Biochemist: The target is a DUF3293 domain-containing protein from Vibrio: MNINSTLWRHYRDVYFFINRELNLSQFAIITAWNPYSIKVSKEQNEKKNNALEQKFNDFNYCKLLVGDLKRTWLEESFAVEMPQNLAIELGKMVNQNAIYYVKNNQLYLISCLENNGSEMIGTLSQKIVIQKN

The starting minibinder is: DDDDELIEELASILKNPSDEEILKAVKNVLAKIYARGRPGRAIEAMAEGLSEEQLERFARLAQENPELAEVLLNIRGH

Structure prediction before any mutation:
């Protein structure tokens, strides 16, 4: 099954909200929130992300928000230094349609569905929004 | 409350294996939920009440039907 173009376009229009510079080299951006883009309660989202975070014990990672520029949606997410194939497996395990992967400042959108199609959707630098408070 | 009845209807639709008219039935229920002005809470309750298999079936419908995907994305933001 392929991700339909409506969902893919939505995932391509993404921004990452951080409060300090990420100190990671090759990493995935992944969440367990809203499986298959279906909204679930905050309590369930927190439970799912807590379980996902336990998979990161041996990896460098940090927390961030993922959303659109106008913040009409936001998901608590992780940036985690791990191999791309392992990140895809985790995305499938937590019922996500897609994940992001970053290497050499290049930002990839990667399907977690059977064909694992990918697209370079820009640079991470172009998609970062720094939040200071 | 009335949202509970609609959520139960959606869960029933997603529970049955028949594929005839399922998209139309799902769209009709979602439209009623959306018109009530609190679709985010209703979809959250639906997601909590669905089995893993039902949730996967719903997700598969969204992959096959861009109009349904658009509704889900709009609800996610509200």
């Amino acid at each position: 099954m392929n991700i339909n173009s409506t969902l893919w376009r939505h995932y391509r229009d993404v921004y990452f909200f951080i409060n300090r510079e990420l100190n990671l080299s090759q990493f995935a951006i992944i969440t367990a929130w809203n499986p298959y883009s279906i909204k679930v309660s905050k309590e369930q989202n927190e439970k799912k992300n807590n379980a996902l975070e336990q998979k990161f014990n041996d990896f460098n990672y940090c927390k961030l928000l993922v959303g659109d520029l106008k913040r009409t949606w936001l998901e608590e997410s992780f940036a985690v230094e791990m191999p791309q194939n392992l990140a895809i497996e985790l995305g499938k395990m937590v019922n996500q349609n897609a994940i992001y992967y970053v290497k050499n400042n290049q930002l990839y959108l990667i399907s977690c569905l059977e064909n694992n199609g990918s697209e370079m959707i820009g640079t991470l630098s172009q998609k970062i929004v720094i939040q200071k408070n | 409350d009335d949202d509970d009845e609609l959520i139960e209807e959606l869960a029933s639709i997603l529970k049955n294996p028949s594929d005839e008219e399922i998209l139309k039935a799902v769209k009709n229920v979602l439209a009623k939920i959306y018109a009530r002005g609190r679709p985010g809470r209703a979809i959250e309750a639906m997601a909590e009440g669905l089995s893993e298999e039902q949730l996967e079936r719903f997700a598969r419908l969204a992959q096959e039907n861009p109009e349904l995907a658009e509704v889900l994305l709009n609800i996610r933001g509200h």

All structures and outcomes here are computed predictions, not measurements.

Binder F58 and A59 rest against target I38 and Y36, respectively. Would F58N with A59R mature affinity?

Structural biologist: No, predicted affinity erodes sharply, and no reliable pose emerges. Losing an aromatic ring or crowding in arginine could spoil the fit against this target loop.

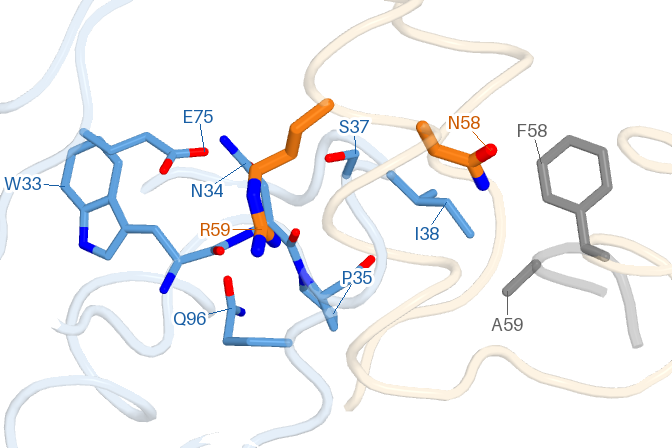
F58N and A59R, overlaid on the earlier pose near target P35, S37 and I38, with old side chains gray, new ones orange and target residues blue. The close-ups each come from a single predicted structure, whose polar contacts are dashed; the text goes by what most predictions agree on, which may be fewer bonds.

Biochemist: Binder E48 grazes target Q44, L55 contacts target I38, and Q63 hydrogen-bonds to target N4 and N97. Are E48L, L55V and Q63D an improvement or a regression?

Structural biologist: A large predicted regression, with the placement uncertain. The shorter valine and aspartate may fail to reach their partners.

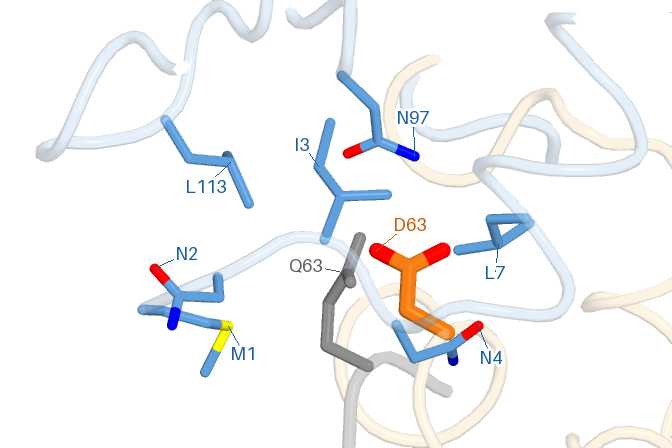
Q63D, overlaid on the earlier pose near target M1, N4 and N97.

Biochemist: Binder A69 sits against target T6 and L7. Does A69R, with E48M and Q63M, outperform the incumbent, our best design so far?

Structural biologist: No, it is predicted to underperform badly, without a dependable pose. Arginine may crowd the target helix, and methionine cannot reproduce glutamine's side-chain hydrogen bonds.

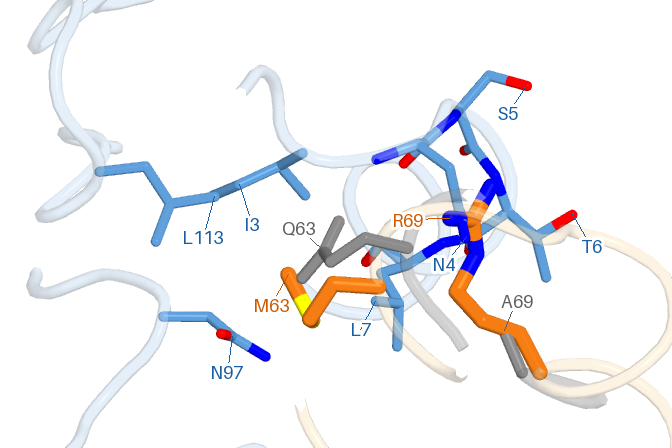
Q63M and A69R, overlaid on the earlier pose near target N4, T6, L7 and N97.

Biochemist: Binder E56 lies against target Y36, while G77 brushes target T72 and W73. Would E56K with G77K mature affinity?

Structural biologist: Yes, predicted affinity rises, and both edits carry forward. K56 keeps the tyrosine contact, and K77 settles against target T72. Added packing or the more positive charge may help.

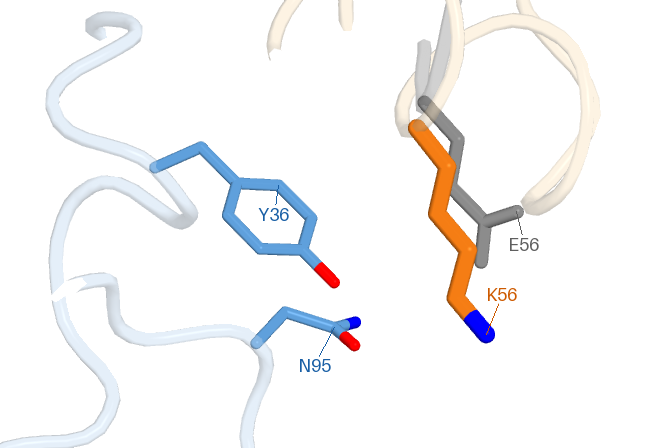
E56K beside target Y36 and N95.

Biochemist: Binder R76 hydrogen-bonds to target H10 and S37 and forms a salt bridge with target E75, while K77 touches target T72. Are R76W and K77H an improvement or a regression?

Structural biologist: A severe regression in modelled binding. No convincing pose remains; perhaps the rigid tryptophan cannot fit where flexible arginine does.

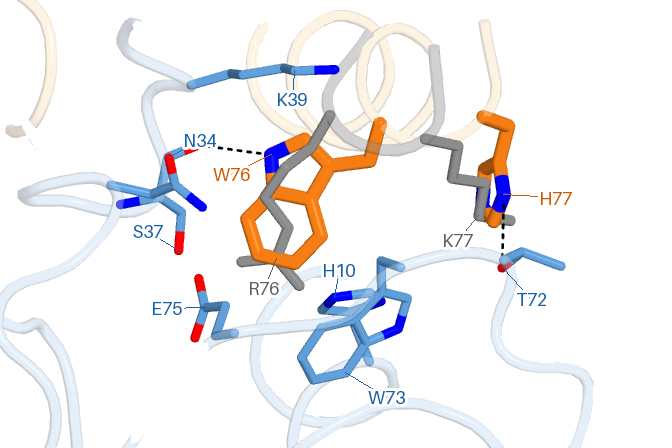
R76W and K77H near target H10, S37, T72 and E75.

Biochemist: Binder I43 leans on target K39, and P66 skims target N4 and T6. Does I43T with P66A outperform the incumbent?

Structural biologist: No, it is predicted to underperform. Its contacts are uncertain, but threonine offers less nonpolar surface to the lysine's carbon chain, which may matter.

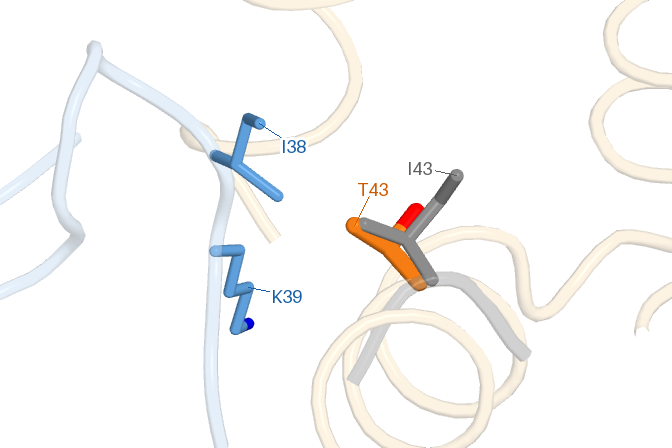
I43T beside target I38 and K39.

Biochemist: This step revisits binder I43 and R76 and adds L73, which contacts target L7 and H10. Would I43M, L73I and R76L mature affinity?

Structural biologist: Yes, predicted affinity climbs greatly, and all three stay. M43 adds target I38, I73 adds target T6, and L76 lies against target N34, S37 and K39. Binder K77 also reaches target W73. Better packing seems to outweigh arginine's lost polar bonds, though no single edit can be credited.

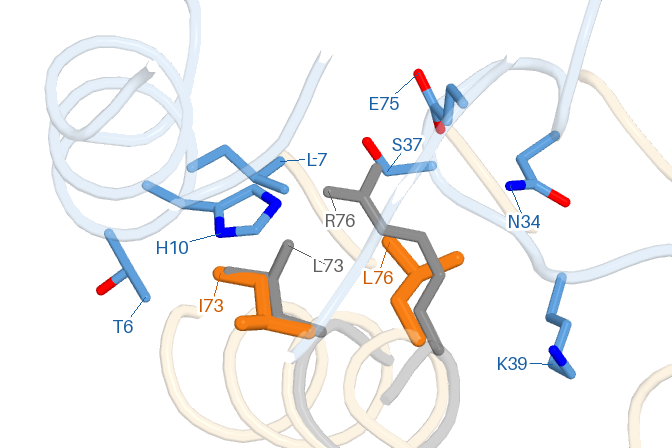
R76L and L73I among target T6, L7, H10, N34, S37 and K39.

Biochemist: Binder L55 touches target P35 and I38, and L72 also meets that isoleucine. Are L55P and L72F an improvement or a regression?

Structural biologist: A steep predicted regression, leaving no trustworthy pose. Proline probably disrupts the binder's fourth helix, and phenylalanine may be too bulky.

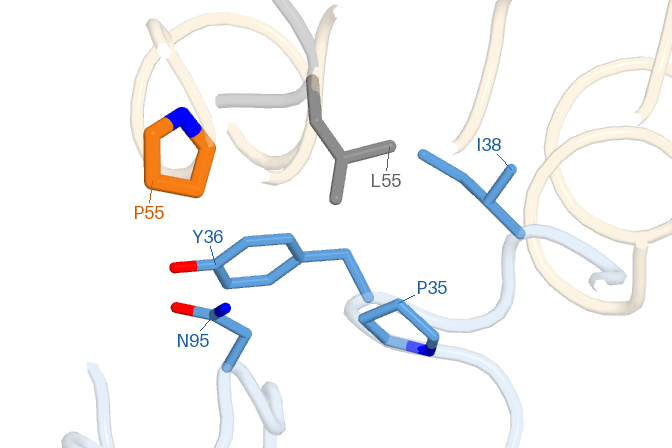
L55P, overlaid on the earlier pose near target P35, Y36 and I38.

Biochemist: Binder E48 now hydrogen-bonds to target S41 and touches target Q44, while P66 rests on target N4. Does E48D with P66S outperform the incumbent?

Structural biologist: Yes, it is predicted to, and both edits are kept. D48 hydrogen-bonds to both backbone and side chain of target S41, and S66 to target N4. These short polar side chains plausibly compensate for lost packing, including against target P35 and I3.

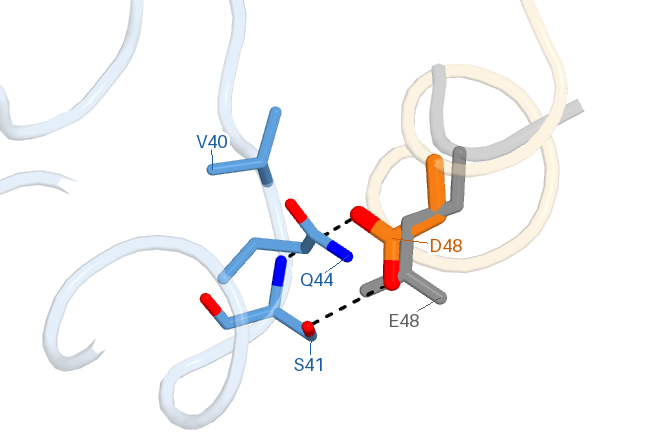
E48D beside target V40, S41 and Q44.

Biochemist: Binder A31 has no consistent target contact, and A59 sits against target Y36. Would A31S with A59G mature affinity?

Structural biologist: No, predicted affinity stays about flat, so the incumbent stands. G59 only grazes target Y36 and I38, suggesting that alanine's methyl group contributes little.

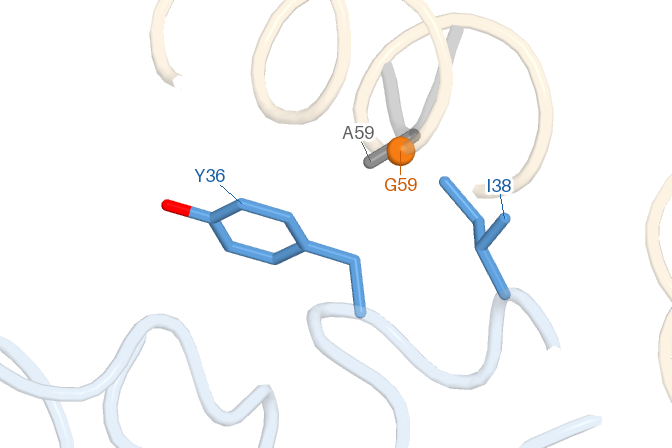
A59G beside target Y36 and I38.

Biochemist: Binder A47 lightly touches target I38, K39 and V40, and E52 brushes target N95. Are A47P and E52L an improvement or a regression?

Structural biologist: A large predicted regression. L52 still brushes the asparagine, but P47 loses steady contact, and binder E44 loses its packing against target K39 and V40 along with its salt bridge to that lysine. Proline likely distorts the third helix.

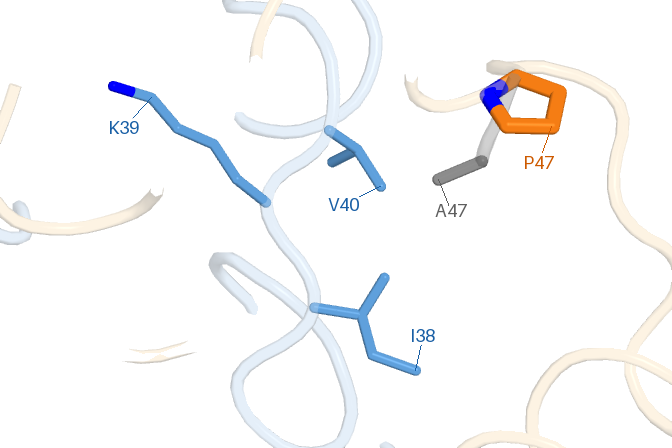
A47P near target I38, K39 and V40.

Biochemist: Binder A62 skims target N4, S66 hydrogen-bonds to it, and L76 contacts target N34, S37 and K39. Do A62V, S66D and L76Q outperform the incumbent?

Structural biologist: No, modelled binding weakens. V62 makes only glancing contact, D66 keeps the hydrogen bond, and Q76 bonds to target H10 and E75. Binder M43 and I75 lose target K39, and K77 loses target W73. The new bonds apparently do not repay the lost packing.

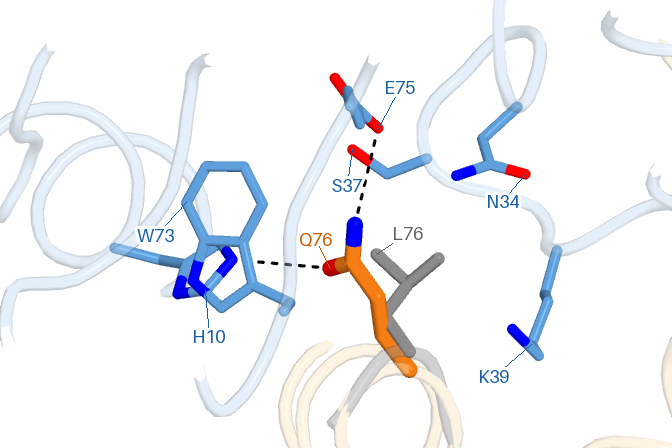
L76Q among target H10, K39, W73 and E75.

Biochemist: Binder G40 hardly reaches target K39, and R60 rests on target M1. Would G40D and R60F, with L76D replacing that same leucine, mature affinity?

Structural biologist: No, predicted affinity erodes. F60 keeps its contact, and both aspartates meet target K39, D76 through a salt bridge. However, binder M43 loses that lysine and I73 loses target T6 and L7, again suggesting a poor trade for nonpolar packing.

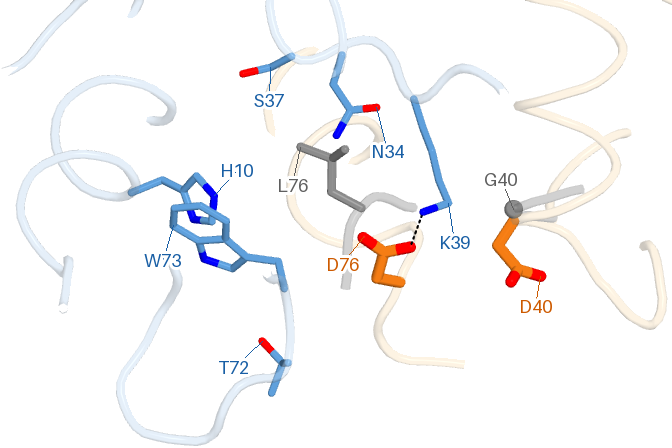
L76D and G40D near target N34, S37 and K39.

Biochemist: Neither binder N28 nor E64 steadily touches the target. Are N28D and E64A an improvement or a regression?

Structural biologist: A predicted improvement, and both join the incumbent. Neither new residue makes steady contact, so the contacts do not explain the gain.

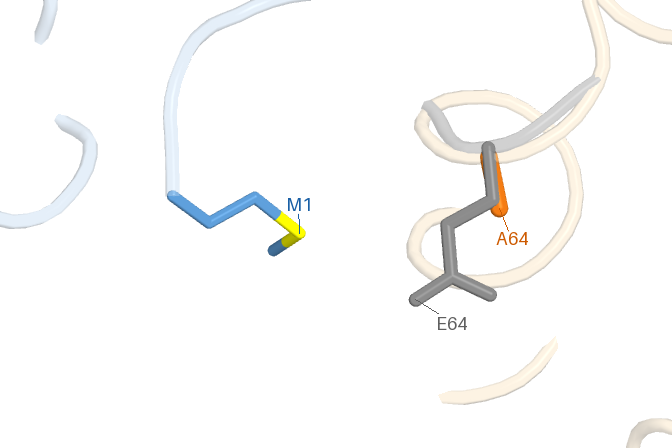
E64A shown with target M1.

Biochemist: Binder A47 skims the target's I38 to V40 stretch, and L72 presses on target I38. Does A47T with L72M outperform the incumbent?

Structural biologist: No, it falls far behind in predicted binding. Both new residues contact target I38, and T47 hydrogen-bonds to the backbone of target K39. Yet binder D48 and I75 lose packing against target S41 and K39, respectively. Branched threonine may nudge the loop out of alignment.

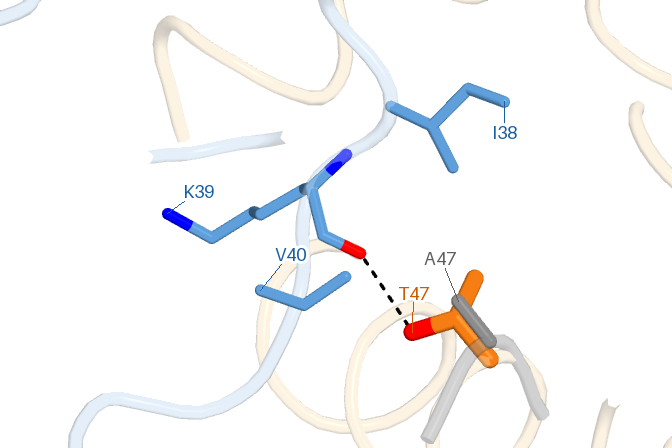
A47T beside target I38, K39 and V40.

Biochemist: Binder L50 lacks steady contact, L72 meets target I38, and Q63 touches target M1 and L113 besides making its hydrogen bonds. Would L50M, Q63N and L72M mature affinity?

Structural biologist: No, expected affinity drops. M72 keeps its contact, and N63 retains the bonds to target N4 and N97 but exchanges target L113 for I3. Its shorter reach may matter, as may either methionine.

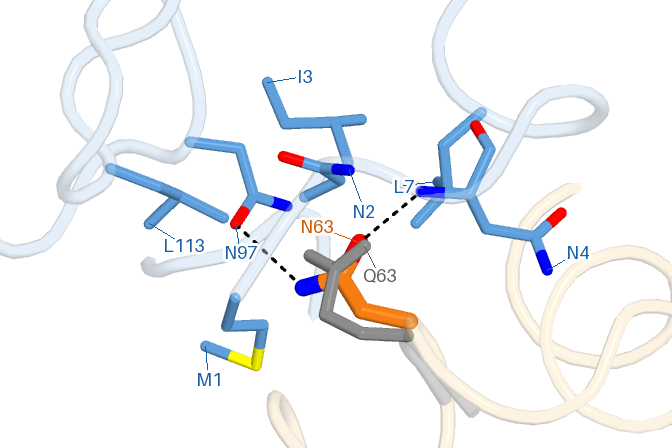
Q63N among target M1, I3, N4, N97 and L113.

Biochemist: Which design comes out best?

Structural biologist: The one carrying N28D, I43M, E48D, E56K, E64A, P66S, L73I, R76L and G77K. It has a confidently modelled interface and far better predicted binding than the start: DDDDELIEELASILKNPSDEEILKAVKDVLAKIYARGRPGRAMEAMADGLSEEQLKRFARLAQANSELAEVLINILKH

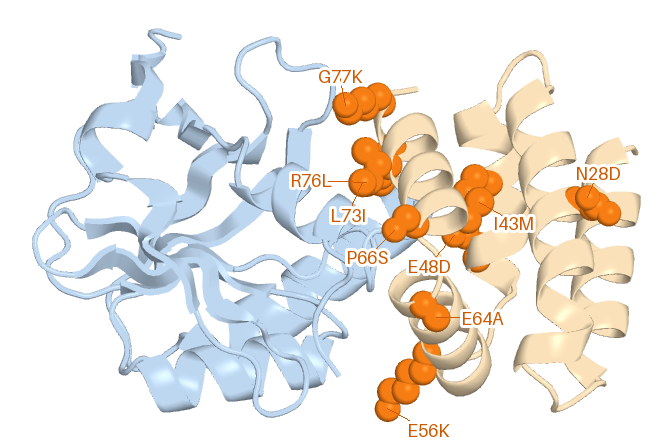
The final complex, with the target pale blue, the binder pale orange and the changed side chains as orange spheres.

Biochemist: What does this target want from a binder?

Structural biologist: The predictions favor nonpolar packing along the target's N34 to K39 loop: binder L55, F58 and L72 on target I38, and I75 and L76 on target K39. Target Y36 takes binder K56 and a small residue at 59. Binder A69 and I73 cover the target helix around T6 and L7, while the long K77 reaches target T72 and W73.

Around that packing, they favor polar side chains of matching length: binder E44 pairing with target K39, D48 with target S41, S66 with target N4, and Q63 with target N4 and N97.

They disfavor proline at binder positions 47 and 55, threonine at 47, arginine at 59 or 69, replacements for Q63 or L72, and tryptophan, glutamine or aspartate at 76. Because every step combines edits, these individual preferences remain inferences.